# Varying a minibinder against a bacterial fatty acid desaturase

The target was a bacterial fatty acid desaturase, possibly a single domain of it: MHTELARDERLRAFGREIDAIKKRVEGEMGDEDVRYVKRLRFVSRAAEVVGRVLIHVSFEPLGFGAGVLSLWLHKQLEATEIGHTALHGAYDKLPEAQRFHSERFSWATPIDEESWRYGHNGRHHGATNVAGRDADIHFGPVRLTERTPYHPRQRFQLPFTLLVLFPNFGFLMNLHFTGLNDLYFDNGQPGGLDFLPDRSKQSRRLAWKRALRKFVPYYAKEYVLFPLLAGPFFWKVMLGNWLAETLRDIYSAATIFCGHVGEHVKSYPHGHKAKGRGEWYAMQAEATNNYEVSWPVSVLCGGLDRQIEHHMFPKLPPQRLRQVAPEVRAACEKYGVQYHSASWGRVLADALRWIRRLSKDHGPLGATRAALQSMS

Starting minibinder: MNLLDEFYEIYSGSDGDDEDILQLFRAHVKRKGIKDQDFLDMLAEAKTIYEALQAIDKYFYKMLGEKDDR

In silico complex, binder last:
């Protein structure tokens, strides 16, 4: 079948089949999806109350640890299944789910929502793994594709990823999406900027204003206001909240990196353009991975264990991504489109090996000069 | 949905070259009623996808600055 078709005609047929799946599932969205996200919000809020109370009142490891895990459950659900989904606009057209509207949802992370929507929804999803547009092919000093030029600091990027980036994922993602990393890391783009329009004093001031408008209220709530309610035991609440946040950050980083990093994940040169919707869907599948987890783990991942489906249908909520995944896999297999899925542990190990591989100098050019020469 | 998302929906749905995509997007911007003359001039002068994306990026950060002043 696919060996006898011109690639272009094969991918057009693929695109029509994926479009048909999309249109059907979008038409099915309604009251069930509203009930799902409202139940999740109730569970999340209950987990927050239980977590904060237990962290506050417990003075022994069992109650304190249960509090940390309960608060982590809240933070994880708000980061992924609820908040990531809401910020994608998955609920924008459902009248009874308007508290989850992408422009109104207050994300319980240190990440500025508007900067994230532009960088993630617009840049990353629009041009997944395309050098020159998708800033997520690197994070500050961390090189994630061969398209990012080598810099000697990157020889230490694996320990930096594990010890700094994973535990501080939310904080560092805000530096990334607000464009502050543009000021301190040469990313290899023309002009050296992923997000900022220029390096003017105005652009620097606005980037800091956007970062701080999220950092200040978020961190003041977690590490000043809640701890102060514990009087002399403020340190215990700071520690509990920090542990829960660190768990959310590590879990979320493992979720995201497993979906986008590894030797099976394709990247594309500067200026790469999909020829039509079918090729664009194929790019989304080839630029991502799925990983096999149980339903409860998938909820904590926010459906991002289904990155292939998420990248094809970024406005579908995770319950619908799980629903369509078998049909999407069947279509990919039918038309010869890569669909990579393995255990979470294997995909994570592959991602970390890839990061280690990219820690080595692969040519004579410095990172800055290689980046200015466009795509390798 | 921001303007960049709208650009990439046109981009992913088009079989055309850069010129075709730019013409479709310029028509979209006109229908949307965007009045920022610096943006419109940059978009009209864009010859590549990346020049248009630079215009969109600059417009986005300009609008964010105006919103941040509220």
């Amino acid at each position: 079948m696919h060996t006898e078709l011109a690639r272009d005609e094969r991918l057009r047929a693929f695109g029509r089949e994926i479009d048909a799946i999309k249109k059907r599932v979008e038409g099915e969205m309604g009251d069930e999806d509203v009930r799902y996200v409202k139940r999740l919000r109730f569970v999340s809020r209950a987990a927050e109350v239980v977590g904060r109370v237990l962290i506050h009142v417990s003075f022994e490891p069992l109650g304190f640890g249960a509090g940390v895990l309960s608060l982590w459950l809240h933070k994880q659900l708000e980061a992924t299944e609820i908040g990531h989904t809401a910020l994608h606009g998955a609920y924008d057209k459902l009248p009874e789910a308007q508290r989850f509207h992408s422009e109104r949802f207050s994300w319980a992370t240190p990440i500025d929502e508007e900067s994230w929507r532009y960088g993630h929804n617009g840049r990353h999803h629009g041009a997944t793994n395309v050098a020159g547009r998708d800033a997520d092919i690197h994070f500050g000093p961390v090189r994630l594709t061969e398209r990012t030029p080598y810099h000697p600091r990157q020889r230490f990027q694996l320990p930096f990823t594990l010890l700094v980036l994973f535990p501080n994922f939310g904080f560092l993602m805000n530096l990334h999406f607000t464009g502050l990393n543009d000021l301190y890391f040469d990313n290899g783009q023309p002009g050296g900027l992923d997000f900022l329009p220029d390096r003017s004093k105005q652009s620097r001031r606005l980037a800091w204003k956007r970062a701080l408008r999220k950092f200040v209220p978020y961190y003041a709530k977690e590490y000043v206001l809640f701890p102060l309610l514990a009087g002399p035991f403020f340190w215990k609440v700071m520690l509990g909240n920090w542990l829960a946040e660190t768990l959310r950050d590590i879990y979320s980083a493992a979720t995201i990196f497993c979906g986008h990093v590894g030797e099976h994940v394709k990247s594309y040169p500067h200026g790469h353009k999909a020829k039509g919707r079918g090729e664009w869907y194929a790019m989304q599948a080839e630029a991502t991975n799925n990983y096999e987890v149980s339903w409860p783990v998938s909820v904590l991942c926010g459906g991002l264990d289904r990155q292939i489906e998420h990248h094809m249908f970024p406005k579908l909520p995770p319950q619908r991504l799980r629903q369509v995944a078998p049909e999407v896999r069947a279509a990919c297999e039918k038309y010869g489109v890569q669909y990579h899925s393995a255990s979470w542990g294997r995909v994570l190990a592959d991602a970390l090996r890839w990061i280690r591989r990219l820690s080595k100098d692969h040519g004579p050019l410095g990172a800055t000069r290689a980046a200015l020469q466009s795509m390798s | 949905m921001n303007l960049l998302d709208e650009f990439y929906e046109i981009y992913s749905g088009s079989d055309g070259d850069d010129e075709d995509i730019l013409q479709l997007f310029r028509a979209h911007v006109k229908r949307k009623g965007i009045k920022d003359q610096d943006f419109l001039d940059m978009l009209a002068e864009a010859k590549t996808i990346y020049e248009a994306l630079q215009a969109i990026d600059k417009y986005f950060y300009k609008m964010l600055g105006e919103k941040d002043d509220r």

All structures and outcomes described here were computed, and remain predictions that no measurement has verified.

## Helix 1 and its flanking loops

With S12N and D15E in place, the binder was predicted to far outperform the starting design. N12 kept the serine's contacts with target R277 and W280 and added a hydrogen bond to the backbone of target G126. D15 had only grazed the target, whereas the longer E15 formed a salt bridge with its R12. Extra reach may have helped at either position. Both mutations were carried forward in the incumbent, the best design so far.

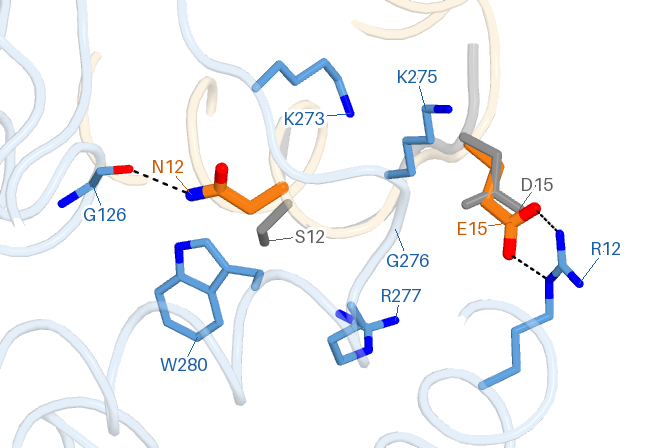
S12N and D15E near target R12, G126, R277 and W280, with old side chains gray, new ones orange and target residues blue. Each close-up shows one of several predicted models, with close polar atoms joined by dashes; the discussion ignores those that don't recur across predictions.

The second step modeled E9D and E15D, which appeared to impair binding. Position 9 lost its faint contact with target K315, and position 15 traded the bridge to target R12 for a hydrogen bond to the G276 backbone. The shorter acids probably lacked reach, and neither was kept.

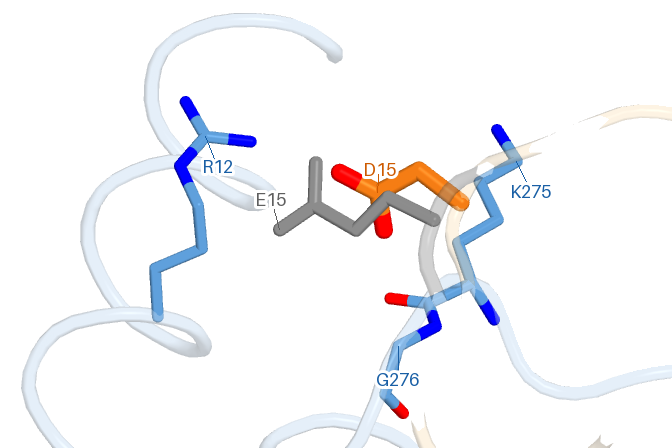
E15D beside target R12, K275 and G276.

The M1K and L4Y variant was compared with the incumbent, and its predicted binding was judged far worse. L4 had nestled against target Y118, G122 and R123, while the M1 backbone hydrogen-bonded to target E103. The variant could not be placed reliably on the target, so crowding by the tyrosine was only a guess.

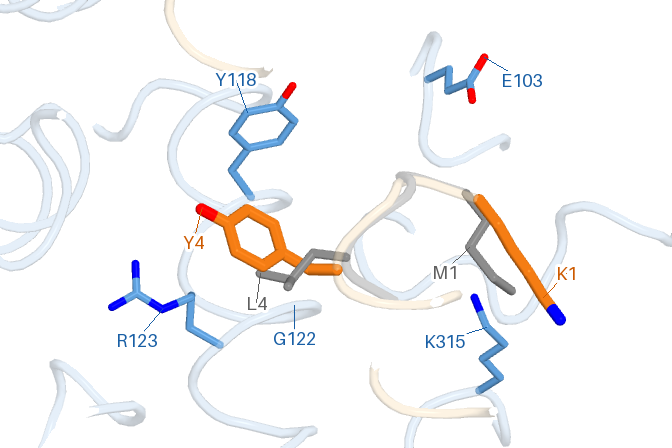
L4Y and M1K with target E103, Y118, G122, R123 and K315.

Combining L4S with E15W was likely a large setback. S4 still touched target Y118 but no longer G122 or R123. W15 gave up the bridge to target R12 to lie along A274 through R277, and the binder shifted. Lost hydrophobic packing, lost charge pairing or both could have been responsible.

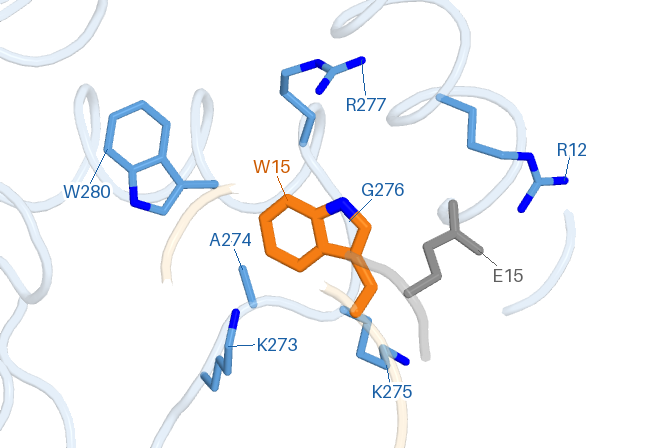
E15W with target R12, K273 through R277, and W280.

## Around target R133

There was reason to expect that Y50D made binding stronger. In the incumbent, Y50 on helix 4 had no lasting contact with the target. D50 formed a salt bridge with target R133 and a hydrogen bond with H270, suggesting that a small acid suited this basic, polar patch better than a ring. Made alone, the mutation earned the credit and joined the incumbent.

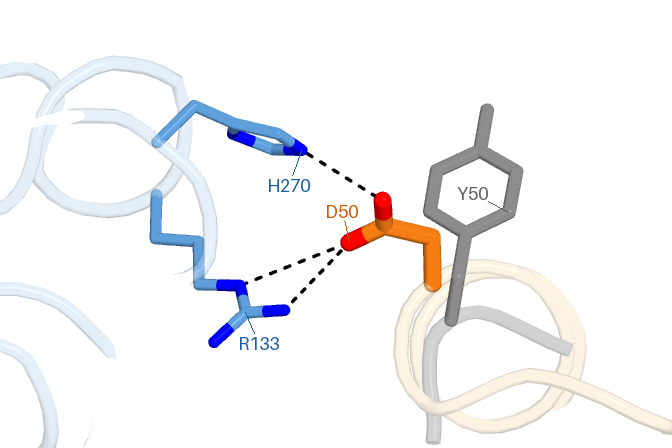
Y50D beside target R133 and H270.

With Y11Q and N12D on helix 1, the binder was predicted to underperform the incumbent. Q11 still leaned on target K273 but lost the hydrogen bonds to it and to R133. D12 hydrogen-bonded to target W280 instead of the G126 backbone. Salt bridges also rearranged, with target R133 switching from binder D50 to D57. The new contacts apparently did not repay the losses.

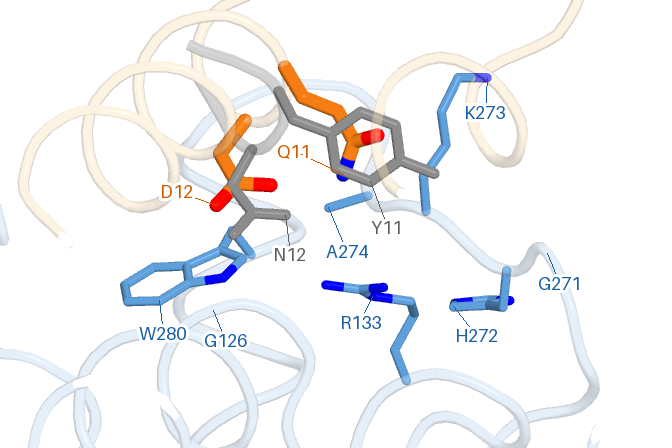
N12D and Y11Q among target G126, R133, K273 and W280.

## Helix 4 and the chain ends

Step seven modeled D57L, which appeared to leave binding about the same. D57 had hydrogen-bonded to target Y118 and paired with R123. The leucine instead rested against target Y118, F195 and P197, while binder Q54 gained a hydrogen bond to the P197 backbone. Nonpolar packing seemed to make up for the polar bonds, and the incumbent kept D57.

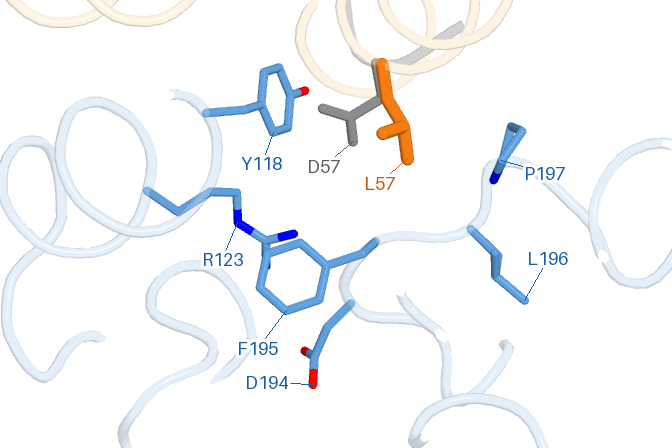
D57L with target Y118, R123, F195 and P197.

When the M1Y and F60S variant was weighed against the incumbent, its computed binding was worse. Y1 gained a backbone hydrogen bond to target E103. However, F60 had covered target E114 and Y118, whereas S60 reached only Y118, and binder D57 lost part of its hold on that tyrosine. Removing the ring was the likelier cause, though this step did not isolate it.

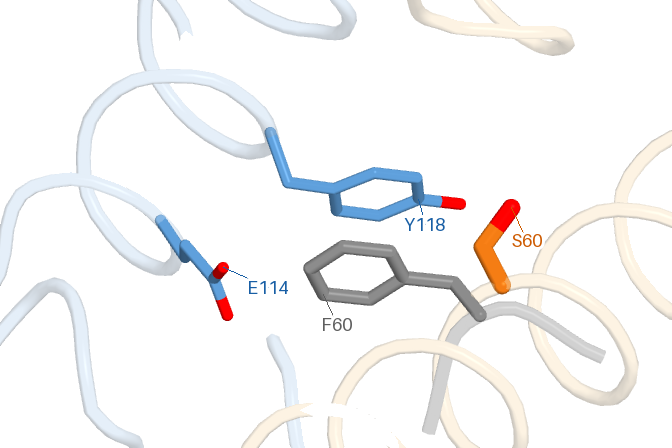
F60S beside target E114 and Y118.

E15N together with L64D was likely a major setback. The neutral N15 replaced the bridge to target R12 with a hydrogen bond to the G276 backbone. L64 had lain against target E114, so D64 put one negative charge near another. It did pair with target R210 and R213, but repulsion, the lost R12 bridge or both presumably outweighed that.

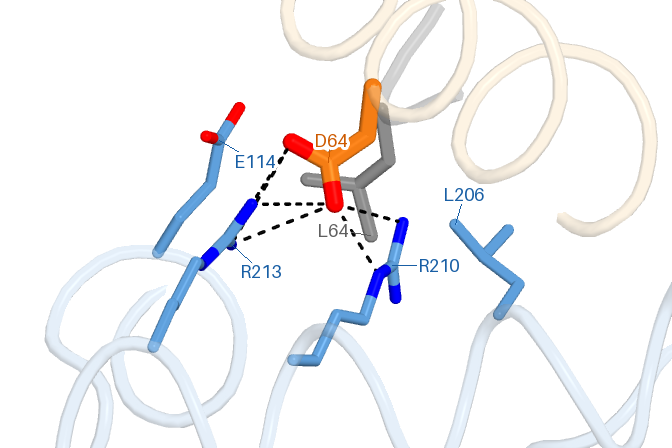
L64D among target E114, L206, R210 and R213.

K58W with D68E was expected to make binding neither stronger nor weaker. K58 had only brushed target P197, and W58 found no stable partner. E68 lost the salt bridge to target R210 but retained the one to R213 and a backbone hydrogen bond to K209, which perhaps sufficed. The incumbent stood.

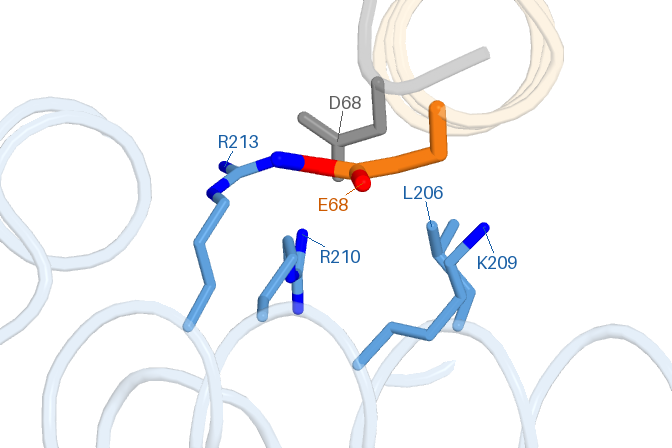
D68E with target L206, K209, R210 and R213.

With D5E and F60W in place, the binder was predicted to outperform the incumbent. On helix 1, D5 had hardly reached the target, while E5 lay against its N121 and formed a salt bridge with K315. The broader ring of W60 kept target E114 and Y118 and extended to S115. Either mutation could have supplied the gain, and both entered the incumbent.

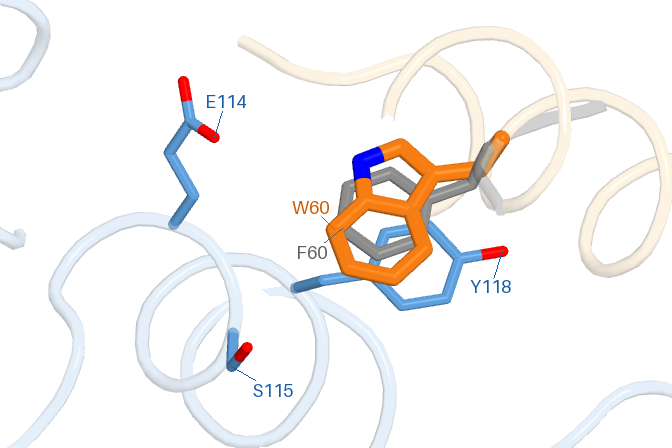
F60W beside target E114, S115 and Y118.

Step twelve modeled Q37K on helix 3 and R70Q at the C-terminus, and binding appeared unaffected. Neither position engaged the target steadily before or after, which probably explained why their charge mattered little. Neither mutation was kept.

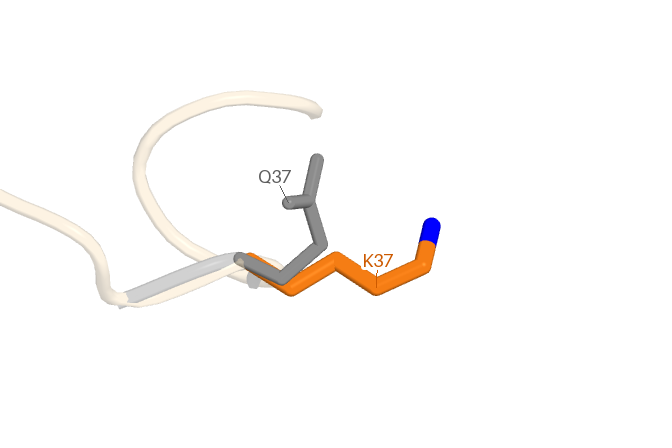
Q37K, with no target residue near enough to draw.

## Facing target P197 and L206

The Y61F and D68E variant was set against the incumbent, and its predicted binding was judged equivalent. F61 preserved the tyrosine's contacts with target L196, P197 and L206 and added S203, so the hydroxyl seemed dispensable. This time E68 held the bridges to both target R210 and R213. The incumbent was unchanged.

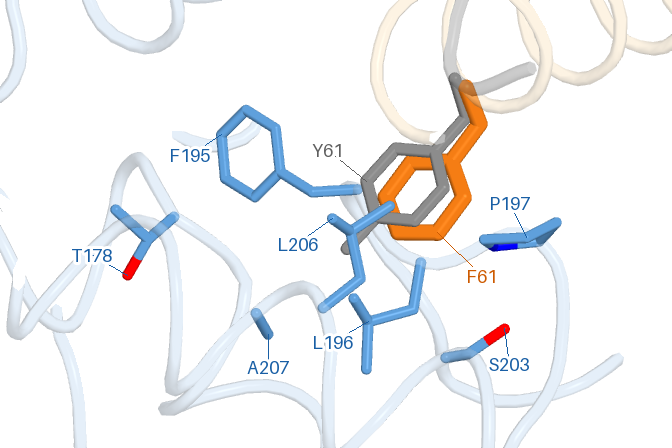
Y61F among target L196, P197, S203 and L206.

Y61V was likely a wash. The smaller valine still met target P197 and L206 but not L196, and binder W60 lost contact with target E114. A modest hydrophobic side chain was apparently enough here, and Y61 stayed.

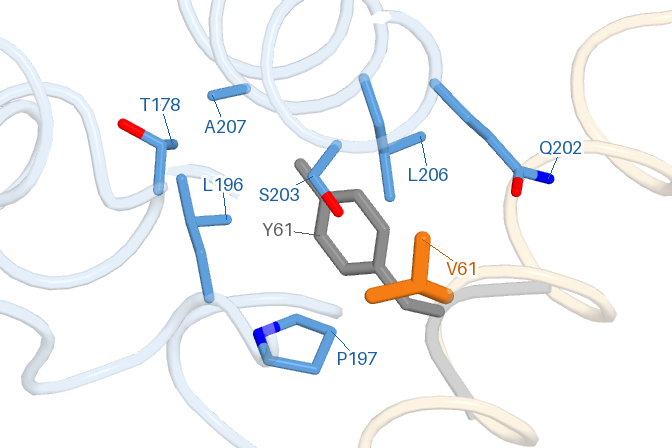
Y61V with target L196, P197, S203 and L206.

## The interface as a whole

The best design carried D5E, S12N, D15E, Y50D and F60W. Its interface was modeled with confidence, and it was predicted to bind far better than the start.

Final sequence: MNLLEEFYEIYNGSEGDDEDILQLFRAHVKRKGIKDQDFLDMLAEAKTIDEALQAIDKYWYKMLGEKDDR

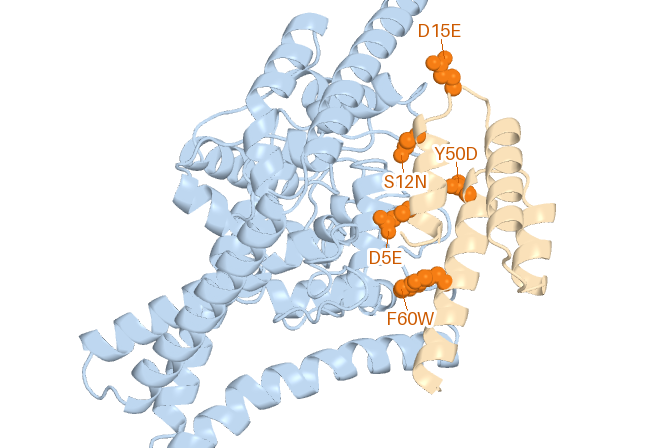
The final complex, with the target pale blue, the binder pale orange and side chains that differ from the start as orange spheres.

The predictions favored acids placed to reach the target's basic residues: binder E15 for R12, D50 for R133 and E5 for K315. Of these, only D50 was tested alone. They also favored leucine at binder position 4 and a large aromatic at 60, both against target Y118, along with the hydrogen-bonding Y11 and N12 on helix 1.

Other binder positions were more tolerant. Position 57 accepted aspartate or leucine, 61 an aromatic or valine, and 68 either acid. The predictions argued against tyrosine or serine at 4, serine at 60, giving up glutamate at 15, and replacing L64 with an acid next to target E114, although each of those mutations was tried only alongside another.